User: The target is a head-tail connector protein from Ruminococcus sp., possibly just one domain of it, and the binder is a 77-residue minibinder.

Target: MAVSNEIEAVKVSLRINTVLFDDEISALIDSAKSDMAGAGVDVNDKNSTALVMQAIKFYCRAYFSVTADSEWARHYEDLRDAMAARGAQTE

Starting binder: SLEHLVEILAMLINEEGADEAALQLLRILREQGNDLDVLAEMLDEAAEENGYDVEESREIFDEIAAEVEAEEEAAAQ

The two are predicted to dock like this:
């Protein structure tokens, strides 16, 4: 579940000043976390909190309906995969 | 790819308020076995190609790298 500080951080990144998109942004954040977890990322690891938040911002830039841009999807996917590789090394 | 991850590192170093994310990414790159000297050269290139100030970007990289090295040294003991 997206929390309010995550929604606000994404809104700053997307330069959004209205609450009208909060539900879409919340759903995108949840989707990003689900995608990262499915790839093997520990999204709750406190040693990765800032990087997870950055990945969420990339994901939202990639898929927010008004600004969708495949370049940011590539940035997101590479960052996700780098974080996921940490988990794969632990058996 | 490593080049793309270093490009992302350069972006984070040059983004206001993203120093902790840059630190976390550098830790991952080090865990993957990449030499700091190699990463530094790649960062210089990524910063230049993306229009960032190369010297300023490298100064922040060096600060983060020193922190990561200190963490690695402590963990090795």
């Amino acid at each position: 579940m997206a929390v309010s500080n995550e929604i606000e951080a994404v809104k700053v990144s997307l330069r959004i000043n209205t609450v009208l998109f909060d539900d879409e942004i919340s759903a995108l954040i949840d989707s990003a976390k689900s995608d990262m977890a499915g790839a093997g990322v520990d999204v709750n690891d406190k040693n990765s909190t800032a990087l997870v938040m950055q990945a969420i911002k990339f994901y939202c830039r990639a898929y927010f309906s008004v600004t969708a841009d495949s370049e940011w999807a590539r940035h997101y996917e590479d960052l996700r995969d780098a974080m996921a590789a940490r988990g794969a090394q632990t058996e | 790819s490593l080049e793309h991850l270093v490009e992302i590192l350069a972006m984070l170093i040059n983004e206001e308020g993203a120093d902790e994310a840059a630190l976390q990414l550098l830790r991952i790159l080090r865990e993957q076995g990449n030499d700091l000297d190699v990463l530094a050269e790649m960062l210089d290139e990524a910063a230049e190609e993306n229009g960032y100030d190369v010297e300023e970007s490298r100064e922040i990289f060096d600060e983060i790298a020193a922190e990561v090295e200190a963490e690695e040294e402590a963990a090795a003991q």

Where do they meet?

Expert: On a mostly helical surface, where the target's L51, F58, W72, L79, A82 and M83 lie among polar residues such as Q54, H75, D78 and R86. The binder's first helix contributes H4, L5, I8, M11 and L12, and its second E20, A21, Q24, L25, I28 and E31. All structures and effects here come from computation, not experiment.

User: Taking replacements in the binder, is the L25N mutant a stronger binder?

Expert: No, it is predicted to be weaker. Leucine in helix 2 rests against the target's L51, which asparagine hardly reaches, and the binder's Q24 loses a hydrogen bond. A polar amide probably suits this greasy spot poorly.

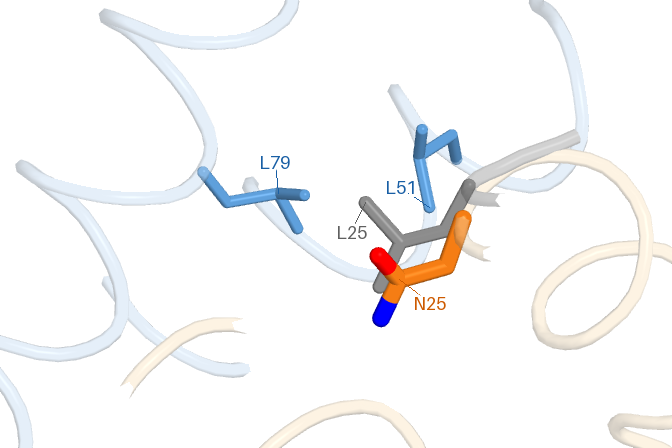
L25N near the target's L51 and L79, with the old side chain gray, the new one orange and target residues blue. Each close-up shows one of several predicted models, with close polar atoms joined by dashes; the description keeps to bonds found in a majority of the models.

User: Pick the word for L5V, A21I and Q32E together: stronger or weaker?

Expert: Weaker, by prediction. V5 keeps the target's A82 but loses D78, I21 adds Q54, and position 32 remains peripheral. Other contacts shift both ways, so no single replacement can be blamed.

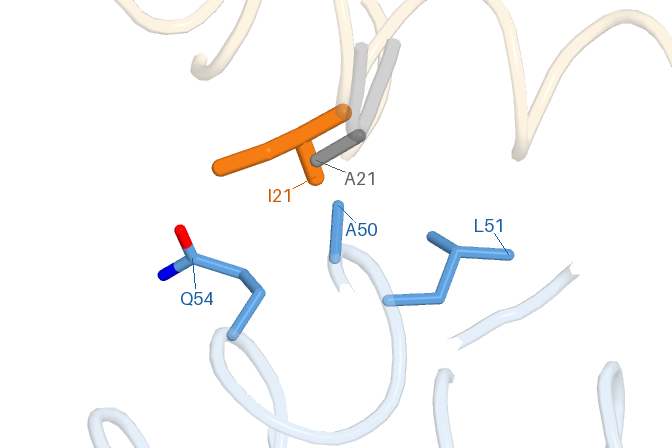
A21I with the target's A50, L51 and Q54.

User: Describe the binding consequence of Q24E.

Expert: None, as modelled. Glutamine hydrogen-bonds to the target backbone at N47, A50 and L51. Glutamate keeps the A50 and L51 bonds, plausibly because it can still accept from backbone amides, and the N47 bond appears dispensable.

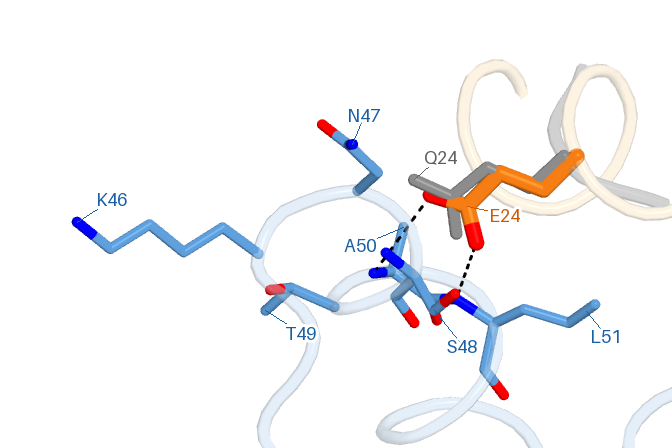
Q24E beside the target stretch from K46 to L51.

User: Does L5A leave the target bound more firmly than the parent sequence does?

Expert: No, less firmly in the prediction. Leucine in helix 1 lies across the target's D78 and A82, while alanine only grazes A82. The binder's H4 also loses its hydrogen bond to the target's R74, so the longer side chain may help seat this end of the helix.

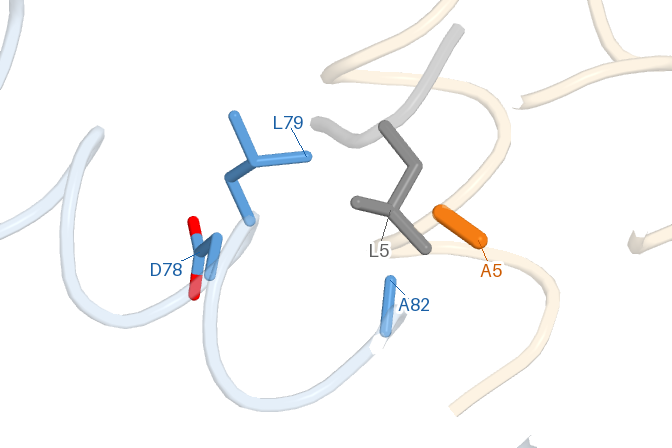
L5A with the target's D78, L79 and A82.

User: Will I28Q let the binder engage the target more strongly?

Expert: No, the model says less strongly. Isoleucine in helix 2 sits against the target's A82, M83 and R86. Glutamine trades A82 for L51 and hydrogen-bonds to S48, which apparently does not repay placing a polar group on a largely nonpolar patch.

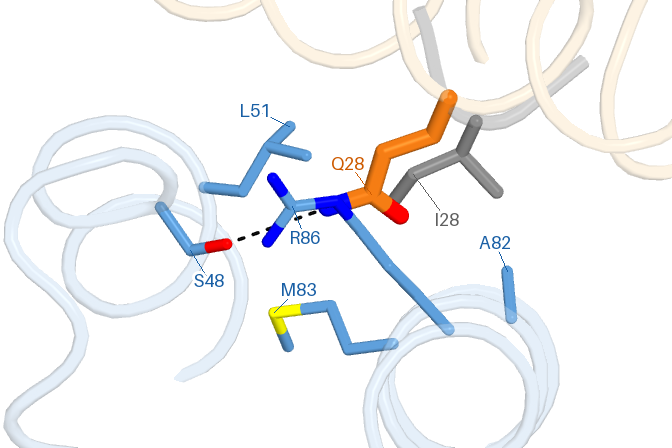
I28Q among the target's S48, L51, A82, M83 and R86.

User: Is the mutant with H4S, Q24E and A47G a stronger binder?

Expert: No, it is predicted to bind about as well. S4 keeps a hydrogen bond to the target's D78 but loses R74, and E24 holds only L51. The binder's position 47, in helix 3, stays off the interface. The lost polar contacts seem to matter little.

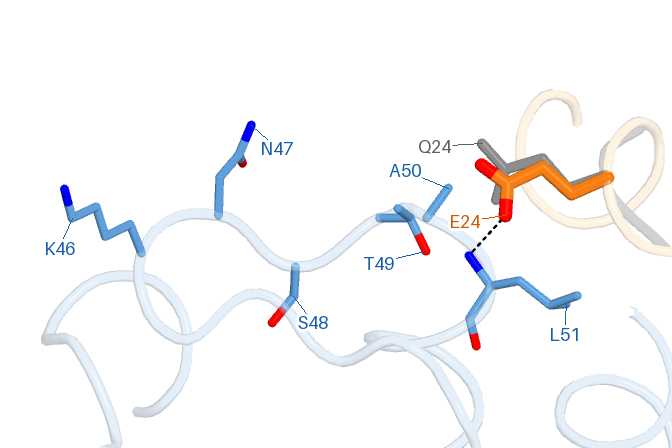
Q24E and the target's K46 through L51.

User: Stronger or weaker for M11R, L25V and Q32M together?

Expert: Predicted to be far weaker, with no reliable bound arrangement to inspect. Arginine brings charge where methionine meets the target's F58, W72 and H75, and valine shortens the side chain facing L51. Either could hurt, and the peripheral Q32M cannot be separated from them.

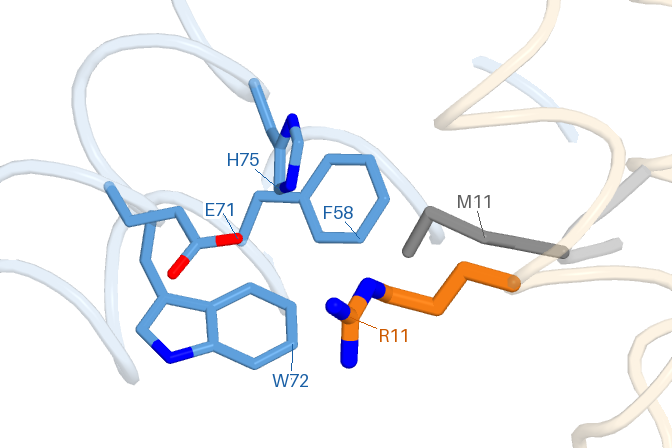
M11R with the target's F58, E71, W72 and H75.

User: What is the consequence of E15M?

Expert: None is predicted. This loop glutamate only skims the target's Q54 and K57, and methionine only skims Q54, so little is given up or gained.

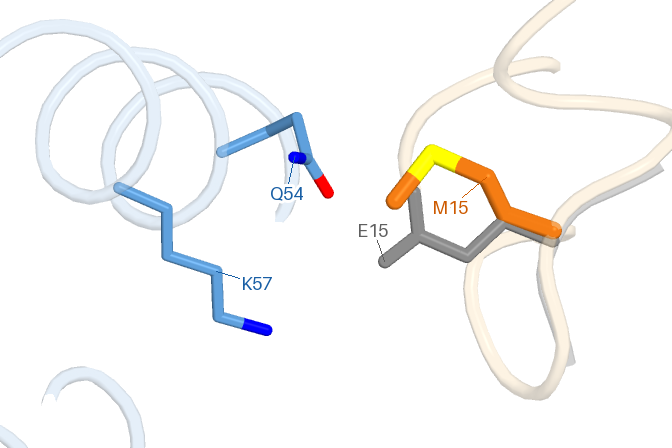
E15M near the target's Q54 and K57.

User: Does E15Q hold the target more firmly than the parent sequence?

Expert: No, just as firmly in the model. Glutamine turns a glancing contact with the target's Q54 into a hydrogen bond, but water may compete for such a bond at the rim. The starting binder remains the parent sequence.

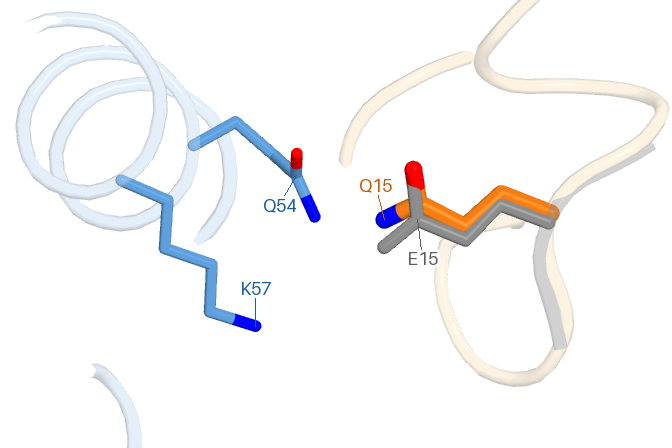
E15Q near the target's Q54 and K57.

User: Will L5A, A21K and E31K together engage the target more strongly?

Expert: No, less strongly, as computed. A5 again loses the target's D78. K21 gives up L51 and hydrogen-bonds to Q54, but sits near the like-charged K57, while K31 forfeits the salt bridge to R86. L5A is unfavorable by itself, so the lysines' share is unknown.

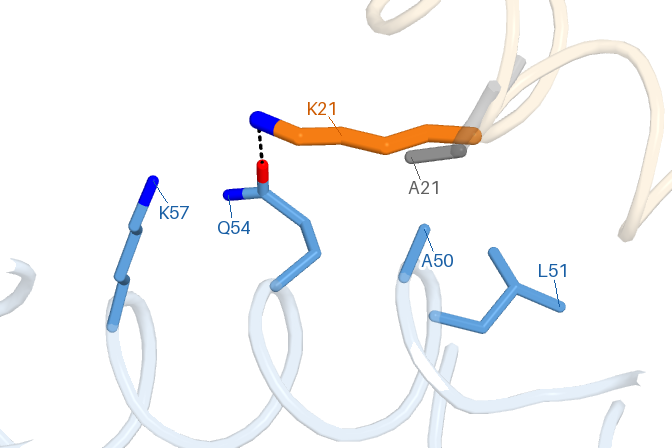
A21K with the target's A50, L51, Q54 and K57.

User: Is the L12K mutant a stronger binder?

Expert: No, the prediction is weaker binding. Lysine keeps leucine's contact with the target's Q54 and adds a hydrogen bond, and the binder's E16 gains a salt bridge to K57. However, K12 is itself close to K57, and repulsion or lost hydrophobicity may outweigh those gains.

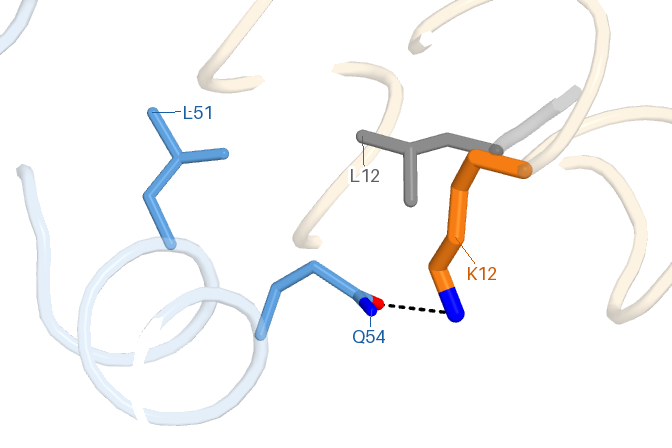
L12K with the target's L51 and Q54.

User: Which word fits M11I, stronger or weaker?

Expert: Stronger, the model indicates. Isoleucine touches the same target rings as methionine: F58, W72 and H75. Around it, the binder's E7 reaches H75, L12 reaches F58 and E15 forms a salt bridge with R61, though I28 loses A82. The stiffer, branched side chain may settle helix 1 more snugly. This mutant becomes the parent sequence.

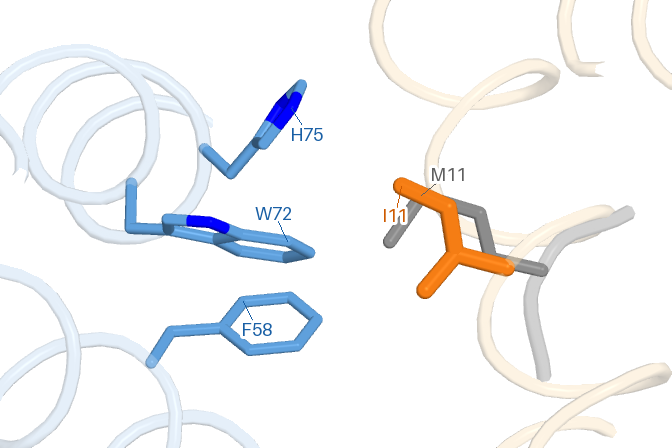
M11I against the target's F58, W72 and H75.

User: Sum up the effect of L25F.

Expert: Improvement, as predicted. Phenylalanine keeps leucine's contact with the target's L51 and extends to L79, plausibly filling more of the hydrophobic space between them. The binder's I8 gains D78 and L79, and A18 gains Q54, while L5 loses A82. L25F joins M11I in the parent sequence.

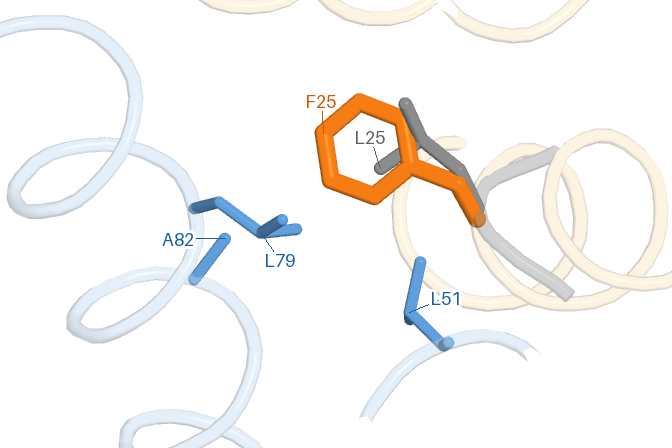
L25F with the target's L51, L79 and A82.

User: Does A18G give a firmer hold than that parent sequence?

Expert: No, the computed hold is about equal. Removing this helix 2 methyl group leaves only slight contact with the target's Q54. The binder's F25 gains A82 while I8 loses F58, changes that may offset each other.

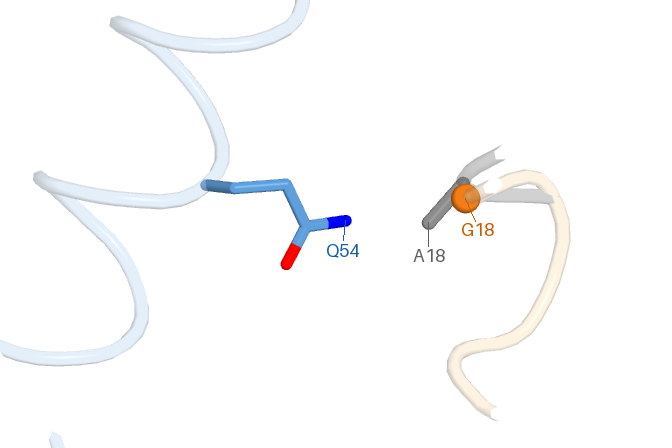
A18G beside the target's Q54.

User: Will Q24L make the binder engage more strongly?

Expert: No, about as strongly, by prediction. Leucine cannot make glutamine's hydrogen bonds to the target backbone, but still leans on S48 and L51. Nonpolar contact may compensate, or those bonds may be worth little.

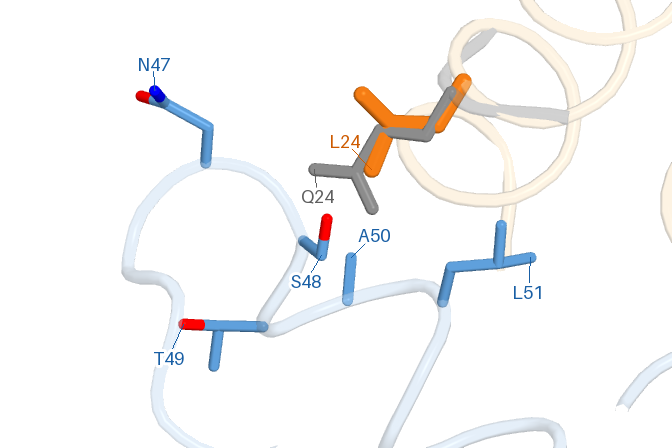
Q24L along the target's N47 through L51.

User: Is the mutant with I8S, A18G and A74E a stronger binder?

Expert: Yes, it is predicted to be stronger. In helix 1, serine gives up isoleucine's close contact with the target's F58, H75, D78 and L79. Neither G18 nor the binder's E74, in helix 4, keeps a steady contact. The binder's H4 loses its hydrogen bonds and L5 loses D78, but L12 gains L79 and E15 hydrogen-bonds to Q54.

A smaller residue 8 might let the helix reseat, though the contacts do not clearly explain the gain. A18G alone is neutral and the other two are not tested separately, so none earns individual credit. All three enter the parent sequence.

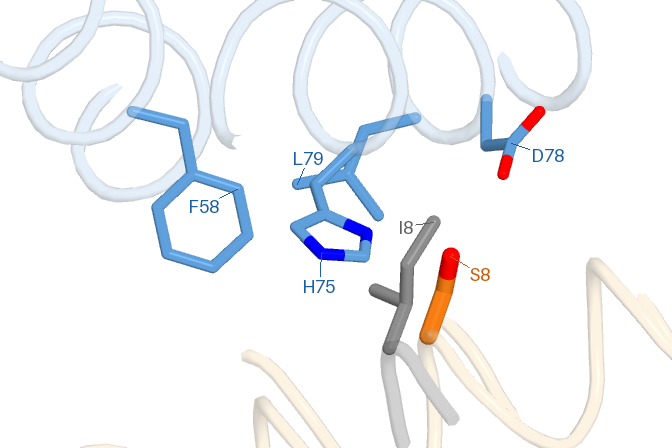
I8S with the target's F58, H75, D78 and L79.

User: Stronger or weaker for S8F, Q24E and F25V together?

Expert: Far weaker in the prediction, which finds no trustworthy complex. Phenylalanine may crowd the space by the target's H75, D78 and L79, and valine may be too short to span L51, L79 and A82. Q24E is tolerated in the starting binder, making it a less likely cause, but none is isolated here.

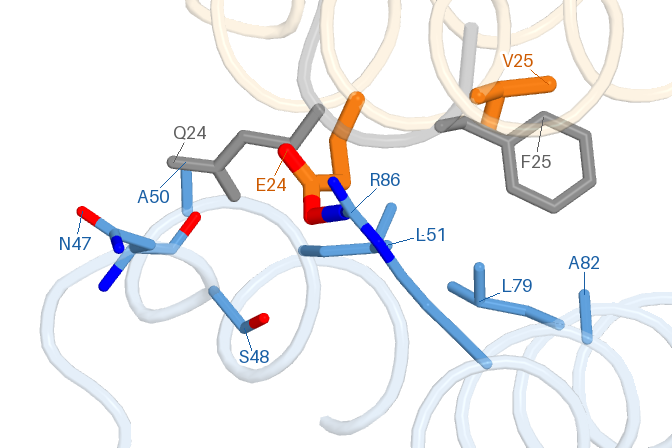
Q24E and F25V with the target's N47, S48, A50, L51, L79, A82 and R86.

User: What is the consequence of A21S?

Expert: None, in the model. Serine nestles against the target's A50, L51 and Q54 just as alanine does, probably because it is nearly as small.

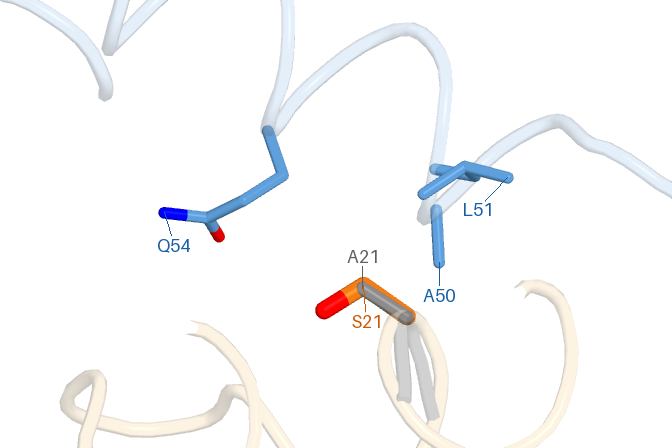
A21S against the target's A50, L51 and Q54.

User: Does F25L bind the target more firmly than the parent sequence?

Expert: No, about as firmly, as computed. Leucine keeps the target's L51 but loses L79 and A82, while the binder's L5 regains D78 and A82, perhaps compensating. The ring's advantage therefore seems to depend on its surroundings. The parent sequence keeps F25.

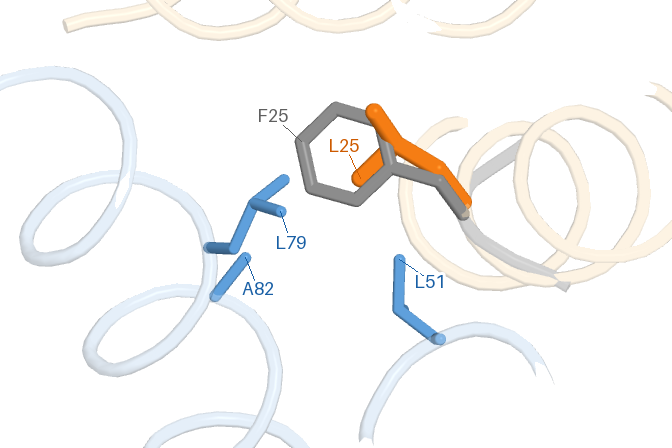
F25L with the target's L51, L79 and A82.

User: Which design is best overall?

Expert: The one carrying I8S, M11I, A18G, L25F and A74E. It is predicted to bind far better than the start, with a confidently modelled interface.

Final binder: SLEHLVESLAILINEEGGDEAALQFLRILREQGNDLDVLAEMLDEAAEENGYDVEESREIFDEIAAEVEAEEEEAAQ

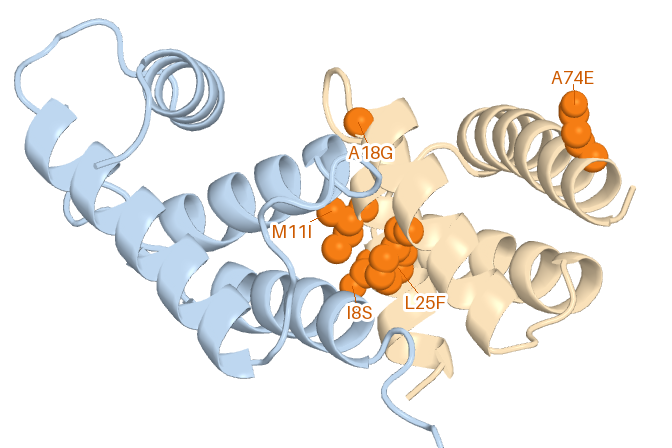
The whole final complex, with the target pale blue, the binder pale orange and side chains that differ from the start as orange spheres.

User: What does this target want from a binder?

Expert: The predictions favor a hydrophobic center: isoleucine at binder position 11 against the target's F58, W72 and H75, leucine at 12 by Q54, F58 and L79, phenylalanine or leucine at 25 on L51, and isoleucine at 28 over A82, M83 and R86. Small residues fit at 21 and, in the final combination, at 8.

Around that center, the binder's E7, E15 and E31 pair with the target's R74, R61 and R86, though the value of each salt bridge is unproven. Position 24 accepts glutamine, glutamate or leucine, and extra hydrogen bonds bring no evident reward by themselves.

The predictions disfavor asparagine at binder position 25, glutamine at 28, lysine at 12 near the target's K57 and, in the starting binder, alanine at 5. Arginine at 11, phenylalanine at 8 and valine at 25 also warrant caution, although they appear only in combinations.